Designing a nanobody against a LuxR C-terminal-related regulator

A helical phenylalanine, flanked by leucines and charged side chains, marks the site on our target, a LuxR C-terminal-related transcriptional regulator from Dyadobacter.

Target sequence: MPDFTESEENASLSDSPVTELTFREWEVLLLISEDRGNKDIAVITSLKIESIRSMRNRIGDKLMLKGHNTLAQFARQHRRALRQLFQVLFLPRRCQ

Starting nanobody: QVQLQESGGGLVQAGGSLRLSCAASGRIDGSYIMGWFRKAPGKEREFVAAIYWGIGETYYADSVKGRFAFSRDNAKNTVYLQMNSLKPEDTAVYYCVAGKPDGRMSISESDYDYWGQGTQVTVSS

Here is the predicted structure of the unmutated complex.
Amino acid sequence: MPDFTESEENASLSDSPVTELTFREWEVLLLISEDRGNKDIAVITSLKIESIRSMRNRIGDKLMLKGHNTLAQFARQHRRALRQLFQVLFLPRRCQ
Amino acid sequence: QVQLQESGGGLVQAGGSLRLSCAASGRIDGSYIMGWFRKAPGKEREFVAAIYWGIGETYYADSVKGRFAFSRDNAKNTVYLQMNSLKPEDTAVYYCVAGKPDGRMSISESDYDYWGQGTQVTVSS
């Protein structure tokens, strides 16, 4: 049964607590999905590079992503879906 | 702290185009949302468009969606509103705005702390 390996990658989109990330965590996640390195992210967000590293660890923990480079791989793999979910979470709602 | 200077307004025929610019003095970081509001005579100010400075995500009022395009140039600390297919109803004073509404994109004036002086756009029929 390969489902728990596939589930880790796919569950990050359907079952993952990405909806509970903070705006700053989302900002970092989206920039990672654009293949930005930590230096670029720090400049763009005006956060210290140490803060970026801490946030990446926290995001990875919240999304239950284990192993080297799994956050970056997840972000790039799901770039479009993450951007769409960000819009649902942070842009004005149509029914408002 | 942050001062905003609009330019690019003017008189144009219906169907025409204008590009508004807004230069920010001071440092704008990724936590800022930049935007445009407009005020037509006898009407309340209304939201036009906004952009997240850091991630570049945009949002448009329905009345301008598909006709206006919002963009940024981080190196020049400047945002641009390209206005195409202009209608007489677009006639207004356009205000550049900036704020940090705790990450949420907002259409409310009160969430934007910094306002430019405004630039007049007049669209003749």
């Amino acid at each position: 049964m390969p489902d728990f390996t596939e589930s880790e990658e796919n569950a990050s989109l359907s079952d993952s607590p990405v909806t509970e990330l903070t705006f700053r965590e989302w900002e970092v996640l989206l920039l990672i999905s654009e293949d930005r390195g930590n230096k670029d992210i720090a400049v763009i967000t005006s956060l210290k590079i140490e803060s970026i590293r801490s946030m990446r660890n926290r995001i990875g923990d919240k999304l239950m992503l284990k192993g080297h480079n799994t956050l970056a791989q997840f972000a790039r793999q799901h770039r479009r879906a993450l951007r769409q979910l960000f819009q649902v979470l942070f842009l004005p709602r149509r029914c408002q | 702290q942050v001062q905003l200077q609009e330019s690019g307004g003017g008189l144009v025929q219906a169907g025409g185009s204008l590009r508004l610019s807004c230069a920010a003095s001071g440092r704008i970081d990724g936590s800022y949302i930049m935007g445009w509001f407009r005020k037509a005579p006898g009407k309340e100010r209304e939201f036009v468009a906004a952009i997240y400075w850091g991630i570049g995500e945009t949002y448009y009022a329905d009345s301008v969606k598909g006709r206006f395009a919002f963009s940024r140039d981080n190196a020049k600390n400047t945002v641009y509103l390209q206005m195409n297919s202009l209608k007489p109803e677009d006639t207004a004073v356009y205000y550049c705005v900036a704020g940090k509404p705790d990450g949420r994109m907002s259409i409310s004036e009160s969430d934007y702390d910094y306002w430019g002086q405004g630039t007049q756009v007049t669209v003749s029929s």

That phenylalanine is F86, and the binder's CDR2 meets it with Y52, I55 and E57. CDR1 touches target R24 and S46, while CDR3 lies along target F90, L91 and P92. All structures and outcomes here are computed, and none is measured in an assay. Each mutant is compared with the parent, meaning the best design so far, and every substitution is in the binder.

1. Predicted affinity for the target following D29->W and I55->F decreases sharply. In the parent, D29 in CDR1 rests against target S46, and I55 in CDR2 against target E27, L31 and F86. The mutant cannot be placed reliably. The rings may be too bulky, but neither can be blamed alone.

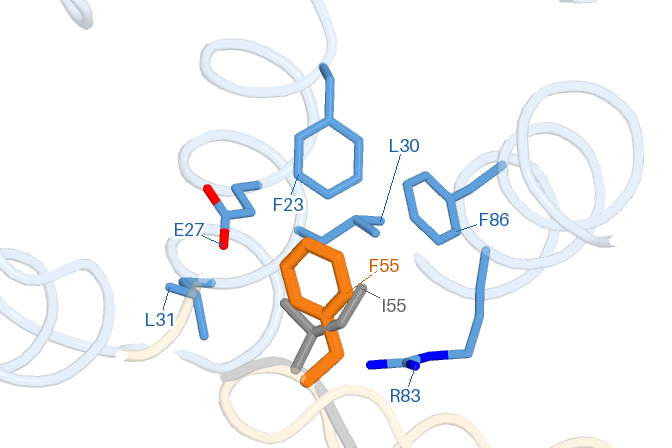
I55->F near target E27, L31 and F86, with the old side chain gray, the new one orange and target residues blue. Only one of the repeated predictions is pictured each time, with dashes for its possible hydrogen bonds; the discussion ignores those that don't recur across predictions.

2. For the Y52->R mutant, modelled affinity declines steeply. The tyrosine lies against target F23 and F86, whereas arginine yields no dependable binding arrangement. A flexible, charged side chain probably suits this aromatic patch poorly.

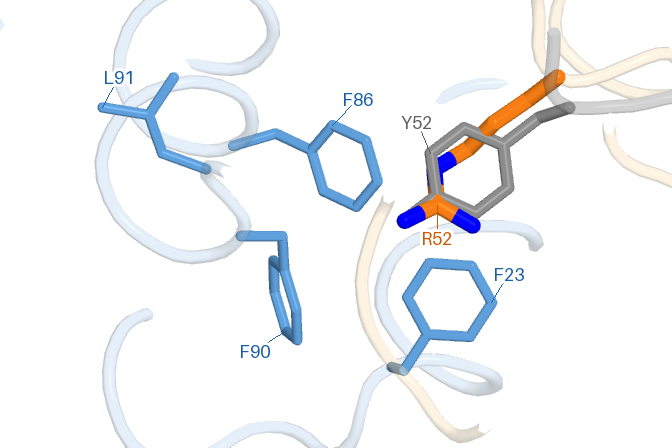
Y52->R beside target F23, F86 and F90.

3. Against the parent, the mutant with Y52->P and Y59->N is predicted to bind far more weakly. Two CDR2 rings disappear, one from target F23 and F86, the other from target L91 and P92, and no convincing complex forms. Lost packing or a proline-distorted backbone could be responsible.

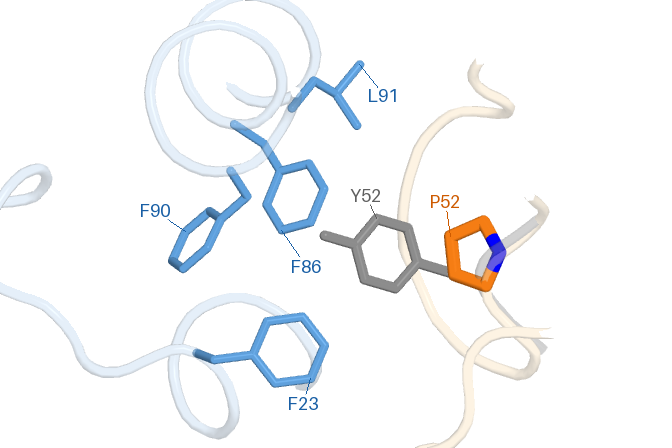
Y52->P, laid onto the parent's pose, near target F23 and F86.

4. Computed affinity following I55->V is roughly maintained. Valine keeps target E27 and F86, trades L31 for L30, and loses a backbone hydrogen bond to target R83. The smaller branched side chain seems sufficient, but the parent stays.

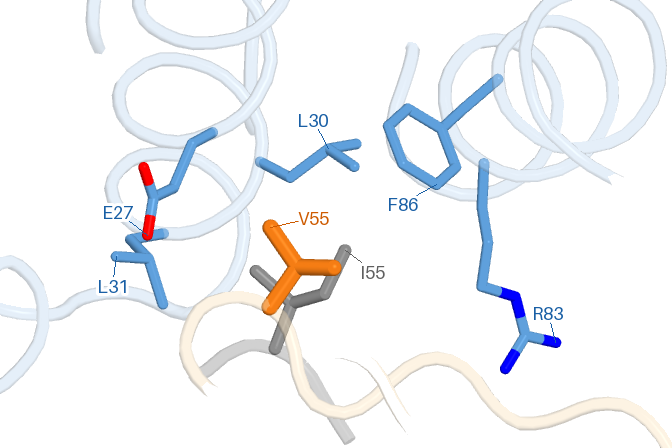
I55->V among target E27, L30, L31 and F86.

5. For the mutant with E57->P and G103->D, predicted affinity declines greatly. The parent's E57 forms a salt bridge with target R83 and a hydrogen bond with Q87, while G103 in CDR3 grazes target F23 and F90. The mutant's placement is uncertain, perhaps because of backbone strain or a charge beside those rings.

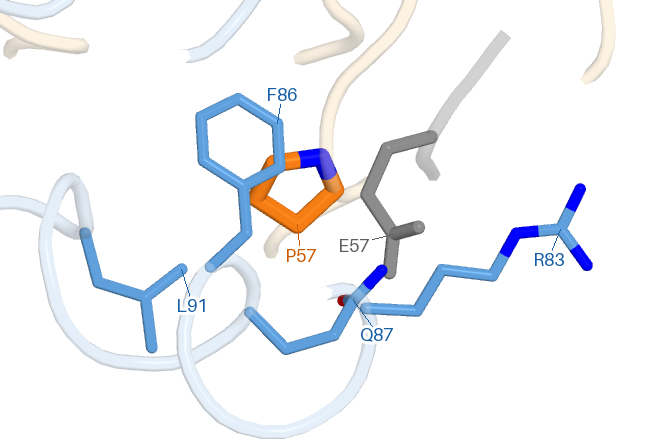
E57->P beside target R83, F86 and Q87.

6. The S31->N mutant and the parent are expected to bind about equally. In CDR1, serine's packing against target R24 gives way to a hydrogen bond from asparagine. The exchange appears even, and serine is kept.

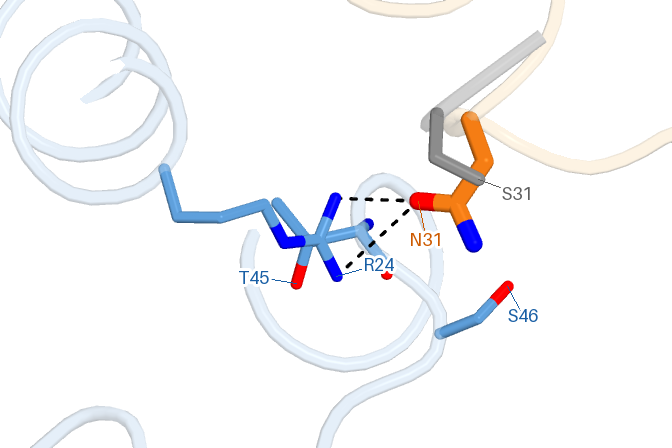
S31->N near target R24, T45 and S46.

7. Modelled affinity following R27->E and Y59->N decreases sharply. The parent's R27 in CDR1 only brushes target V43 and S46, while Y59 covers target L91 and P92. The mutant has no trustworthy pose. Losing the ring is a plausible cause, though the charge reversal may contribute.

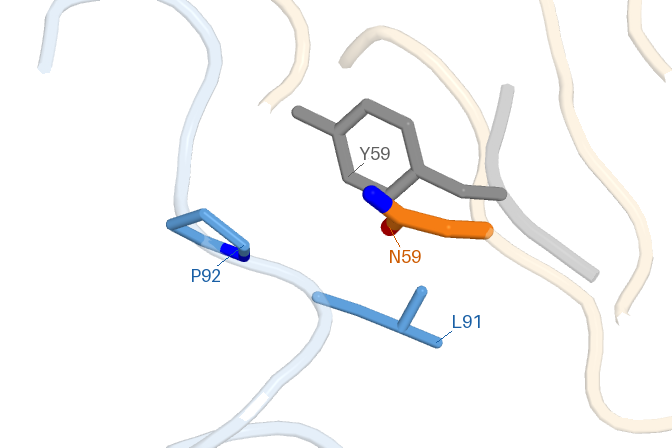
Y59->N beside target L91 and P92.

8. For the G103->E mutant, computed affinity declines. Like glycine, glutamate scarcely reaches target F23 and F90. Binder R104 gains a hydrogen bond to the backbone of target V88, and binder K65 is no longer near the like charge of target R94. These favorable-looking changes do not explain the loss.

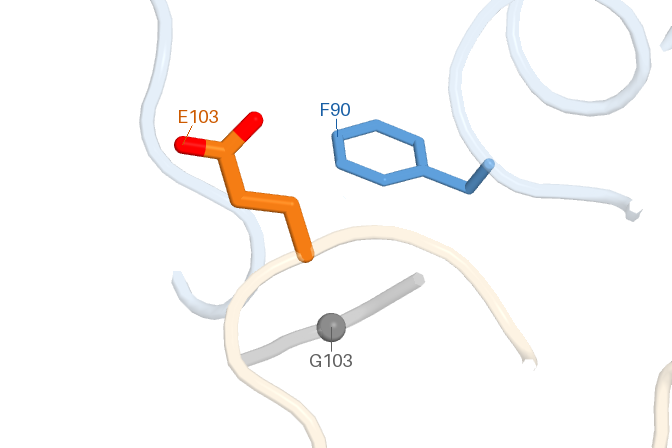
G103->E near target F90, with the parent laid onto the new pose.

9. Set against the parent, the D29->T mutant is predicted to bind tighter. Both side chains rest on target S46, so the contacts offer no explanation, although a neutral, branched residue may suit this loop better. T29 is carried forward.

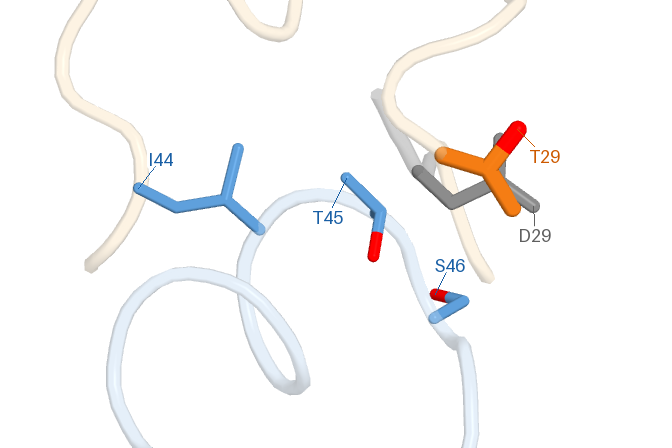
D29->T beside target I44, T45 and S46.

10. Predicted affinity following Y52->F and Y59->R decreases greatly. In this parent, Y52 also hydrogen-bonds to the backbone of target F90. Phenylalanine lacks the hydroxyl, and arginine replaces the ring on target L91 and P92 with a charged chain. Either could explain why no reliable complex emerges.

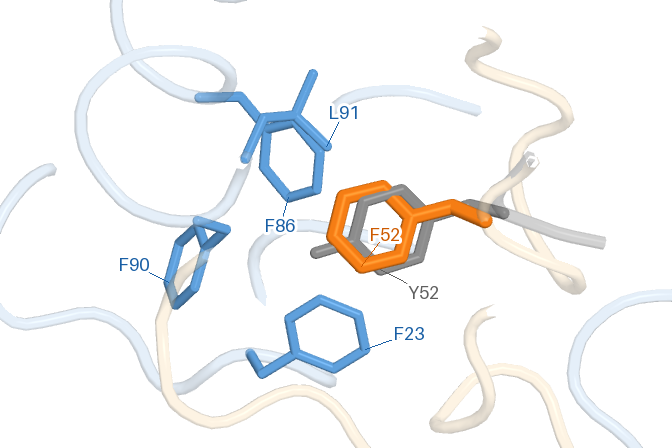
Y52->F among target F23, F86, F90 and L91.

11. For the E57->I mutant, modelled affinity improves. Isoleucine gives up the salt bridge to target R83 and the hydrogen bond to Q87, yet packs against both residues, along with F86 and L91. This largely nonpolar surface probably favors a side chain that sheds water more easily than glutamate. I57 joins the parent.

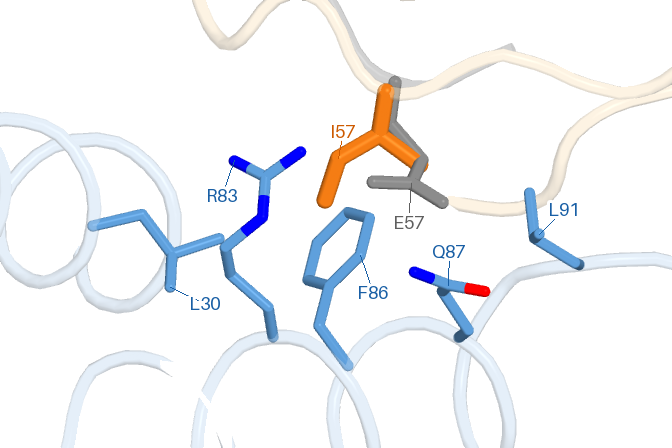
E57->I among target R83, F86, Q87 and L91.

12. Compared with the parent, the mutant with G54->A and I55->V is expected to bind tighter. Alanine, like glycine, only skims target E27, L31 and I44. Valine releases target L31 and gains a backbone hydrogen bond to R83. Since valine alone is neutral in an earlier parent, alanine may help by steadying CDR2, but it is not tested separately. Both are kept.

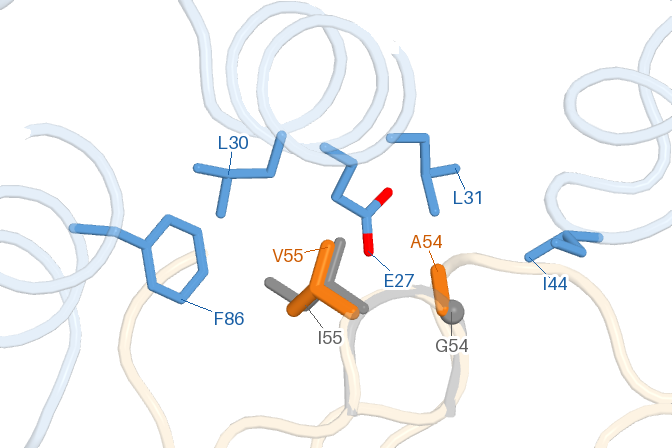
G54->A and I55->V near target E27, L31, I44 and F86.

13. Computed affinity following Y59->Q and I107->N decreases steeply. Glutamine holds target L91 but loses P92, which N107 in CDR3 now touches more fully than isoleucine does. Binder T29 also leaves target S46. Two polar side chains may cover this nonpolar loop poorly.

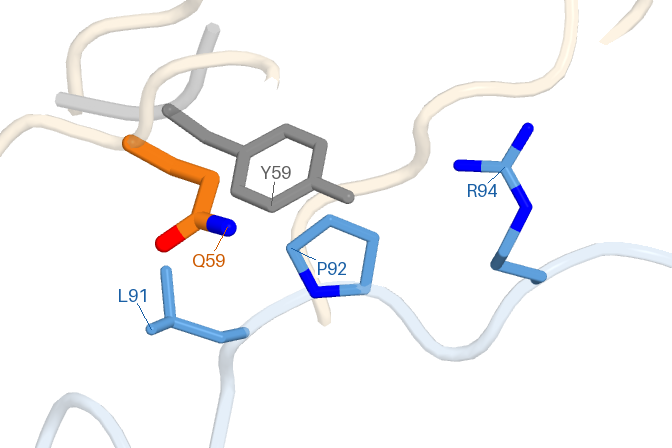
Y59->Q beside target L91, P92 and R94.

14. For the P101->T mutant, predicted affinity improves. Proline in CDR3 makes no lasting contact, whereas threonine settles against target F23. Binder S31 gains packing with F23 and a hydrogen bond to target E27, which binder A54 now also packs against. These gains apparently outweigh the loss of T29's contact with target S46 and R104's hydrogen bond to target L89. T101 is carried forward.

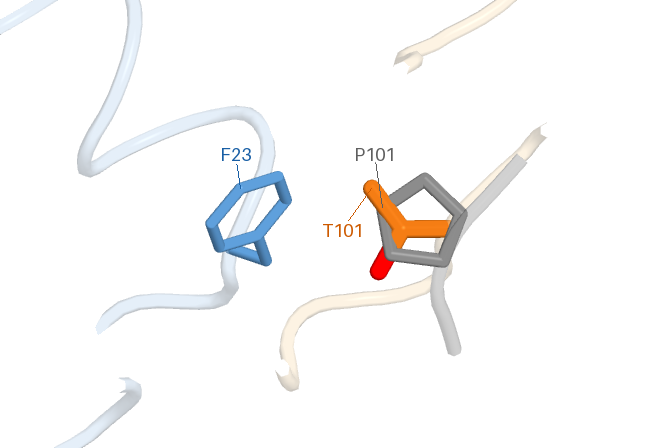
P101->T beside target F23.

15. Relative to the parent, the mutant with Y59->M and G103->A is predicted to bind much more weakly. Methionine keeps target L91 and P92 and reaches C95, but loses tyrosine's packing and hydrogen bond with R94. Alanine remains at the fringe of target F23 and F90. Binder S31 and A54 lose their new contacts while T29 and R104 regain theirs, suggesting a wider shift that either substitution could cause.

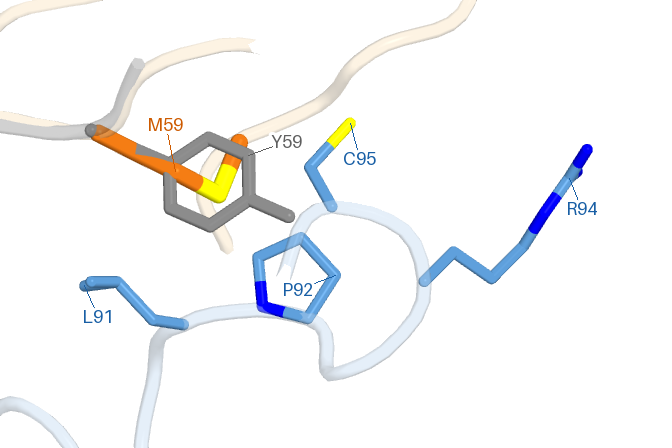
Y59->M near target L91, P92, R94 and C95.

16. Modelled affinity following G103->V decreases. Valine adds no real contact with target F23 or F90. Binder Y52 and R104 gain contacts along target L89 to L91, but binder S31 loses its hold on target F23, R24 and E27. As with glutamate, a side chain here may disturb a CDR3 shape that glycine allows.

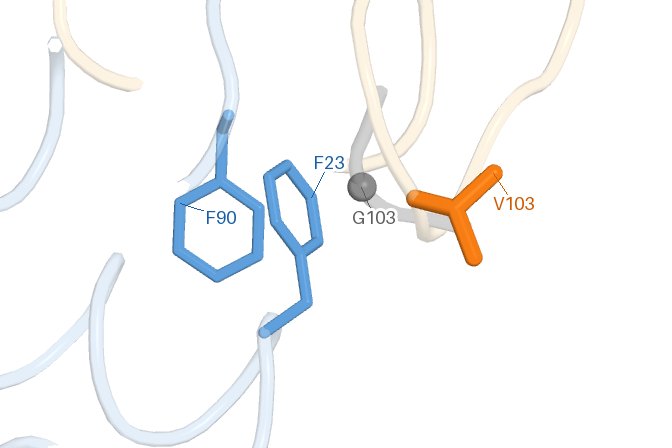
G103->V near target F23 and F90.

17. For the V55->L mutant, computed affinity declines. Leucine adds target L31 to valine's contacts, and CDR1 picks up target T45 and S46. However, binder S31 loses target F23 and E27, and binder A54 also loses E27. Branching farther from the backbone than valine or isoleucine, leucine may nudge the binder aside.

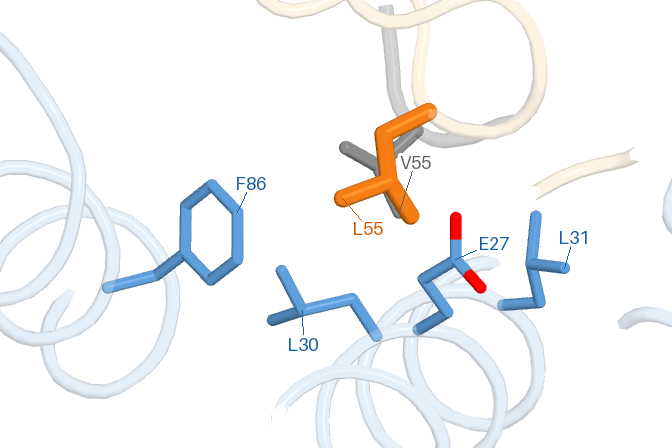
V55->L among target E27, L30, L31 and F86.

18. Versus the parent, the I57->R mutant is expected to bind far more weakly. Arginine hydrogen-bonds to target Q87, but loses L91 and brings a positive charge close to R83. Binder Y59 and Y60 also lose contacts with target R94. Repulsion and poorer nonpolar packing are the likely causes.

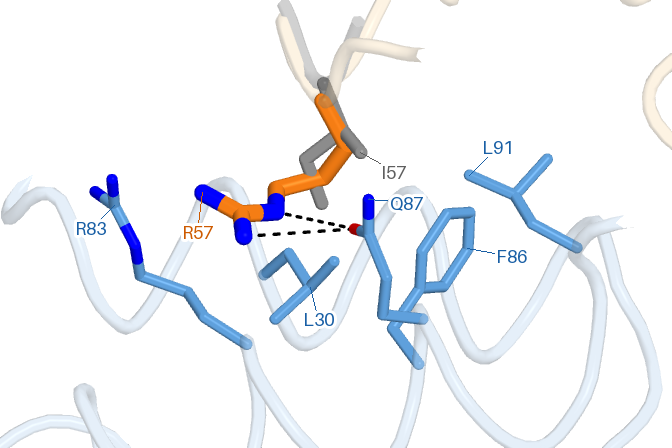
I57->R beside target R83, F86, Q87 and L91.

The best design overall is mutant 14, which carries D29->T, G54->A, I55->V, E57->I and P101->T and is predicted to bind far better than the starting nanobody.

Final sequence: QVQLQESGGGLVQAGGSLRLSCAASGRITGSYIMGWFRKAPGKEREFVAAIYWAVGITYYADSVKGRFAFSRDNAKNTVYLQMNSLKPEDTAVYYCVAGKTDGRMSISESDYDYWGQGTQVTVSS

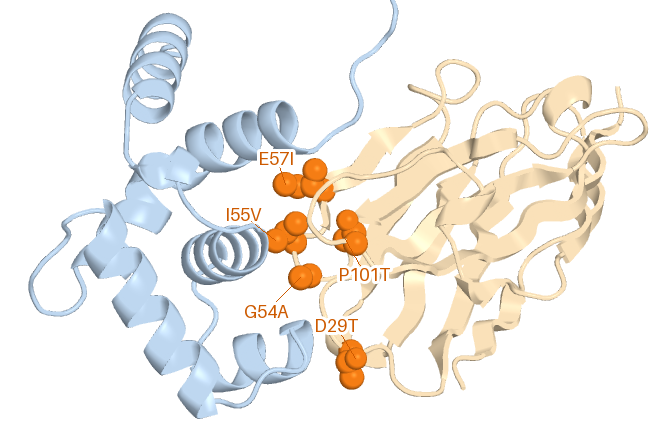
The final complex, with the target pale blue, the binder pale orange and side chains that differ from the start as orange spheres.

For this target, the predictions favor a largely nonpolar CDR2 around F86: compact, branched valine at binder position 55, paired with alanine at 54, and isoleucine at 57. They favor tyrosines at 52 and 59, which combine packing with hydrogen bonds to target F90 and R94 respectively. Every mutant lacking either fares far worse, although Y59 is never changed alone.

Outside CDR2, they favor threonine at 101 against target F23, threonine at 29, and a small polar residue at 31 near target R24 and E27. Binder M105 pairs its backbone with target F90, and framework D62 forms a salt bridge with target R94, though neither is varied. The predictions argue against arginine at 52 or 57, leucine at 55, and replacing glycine at 103.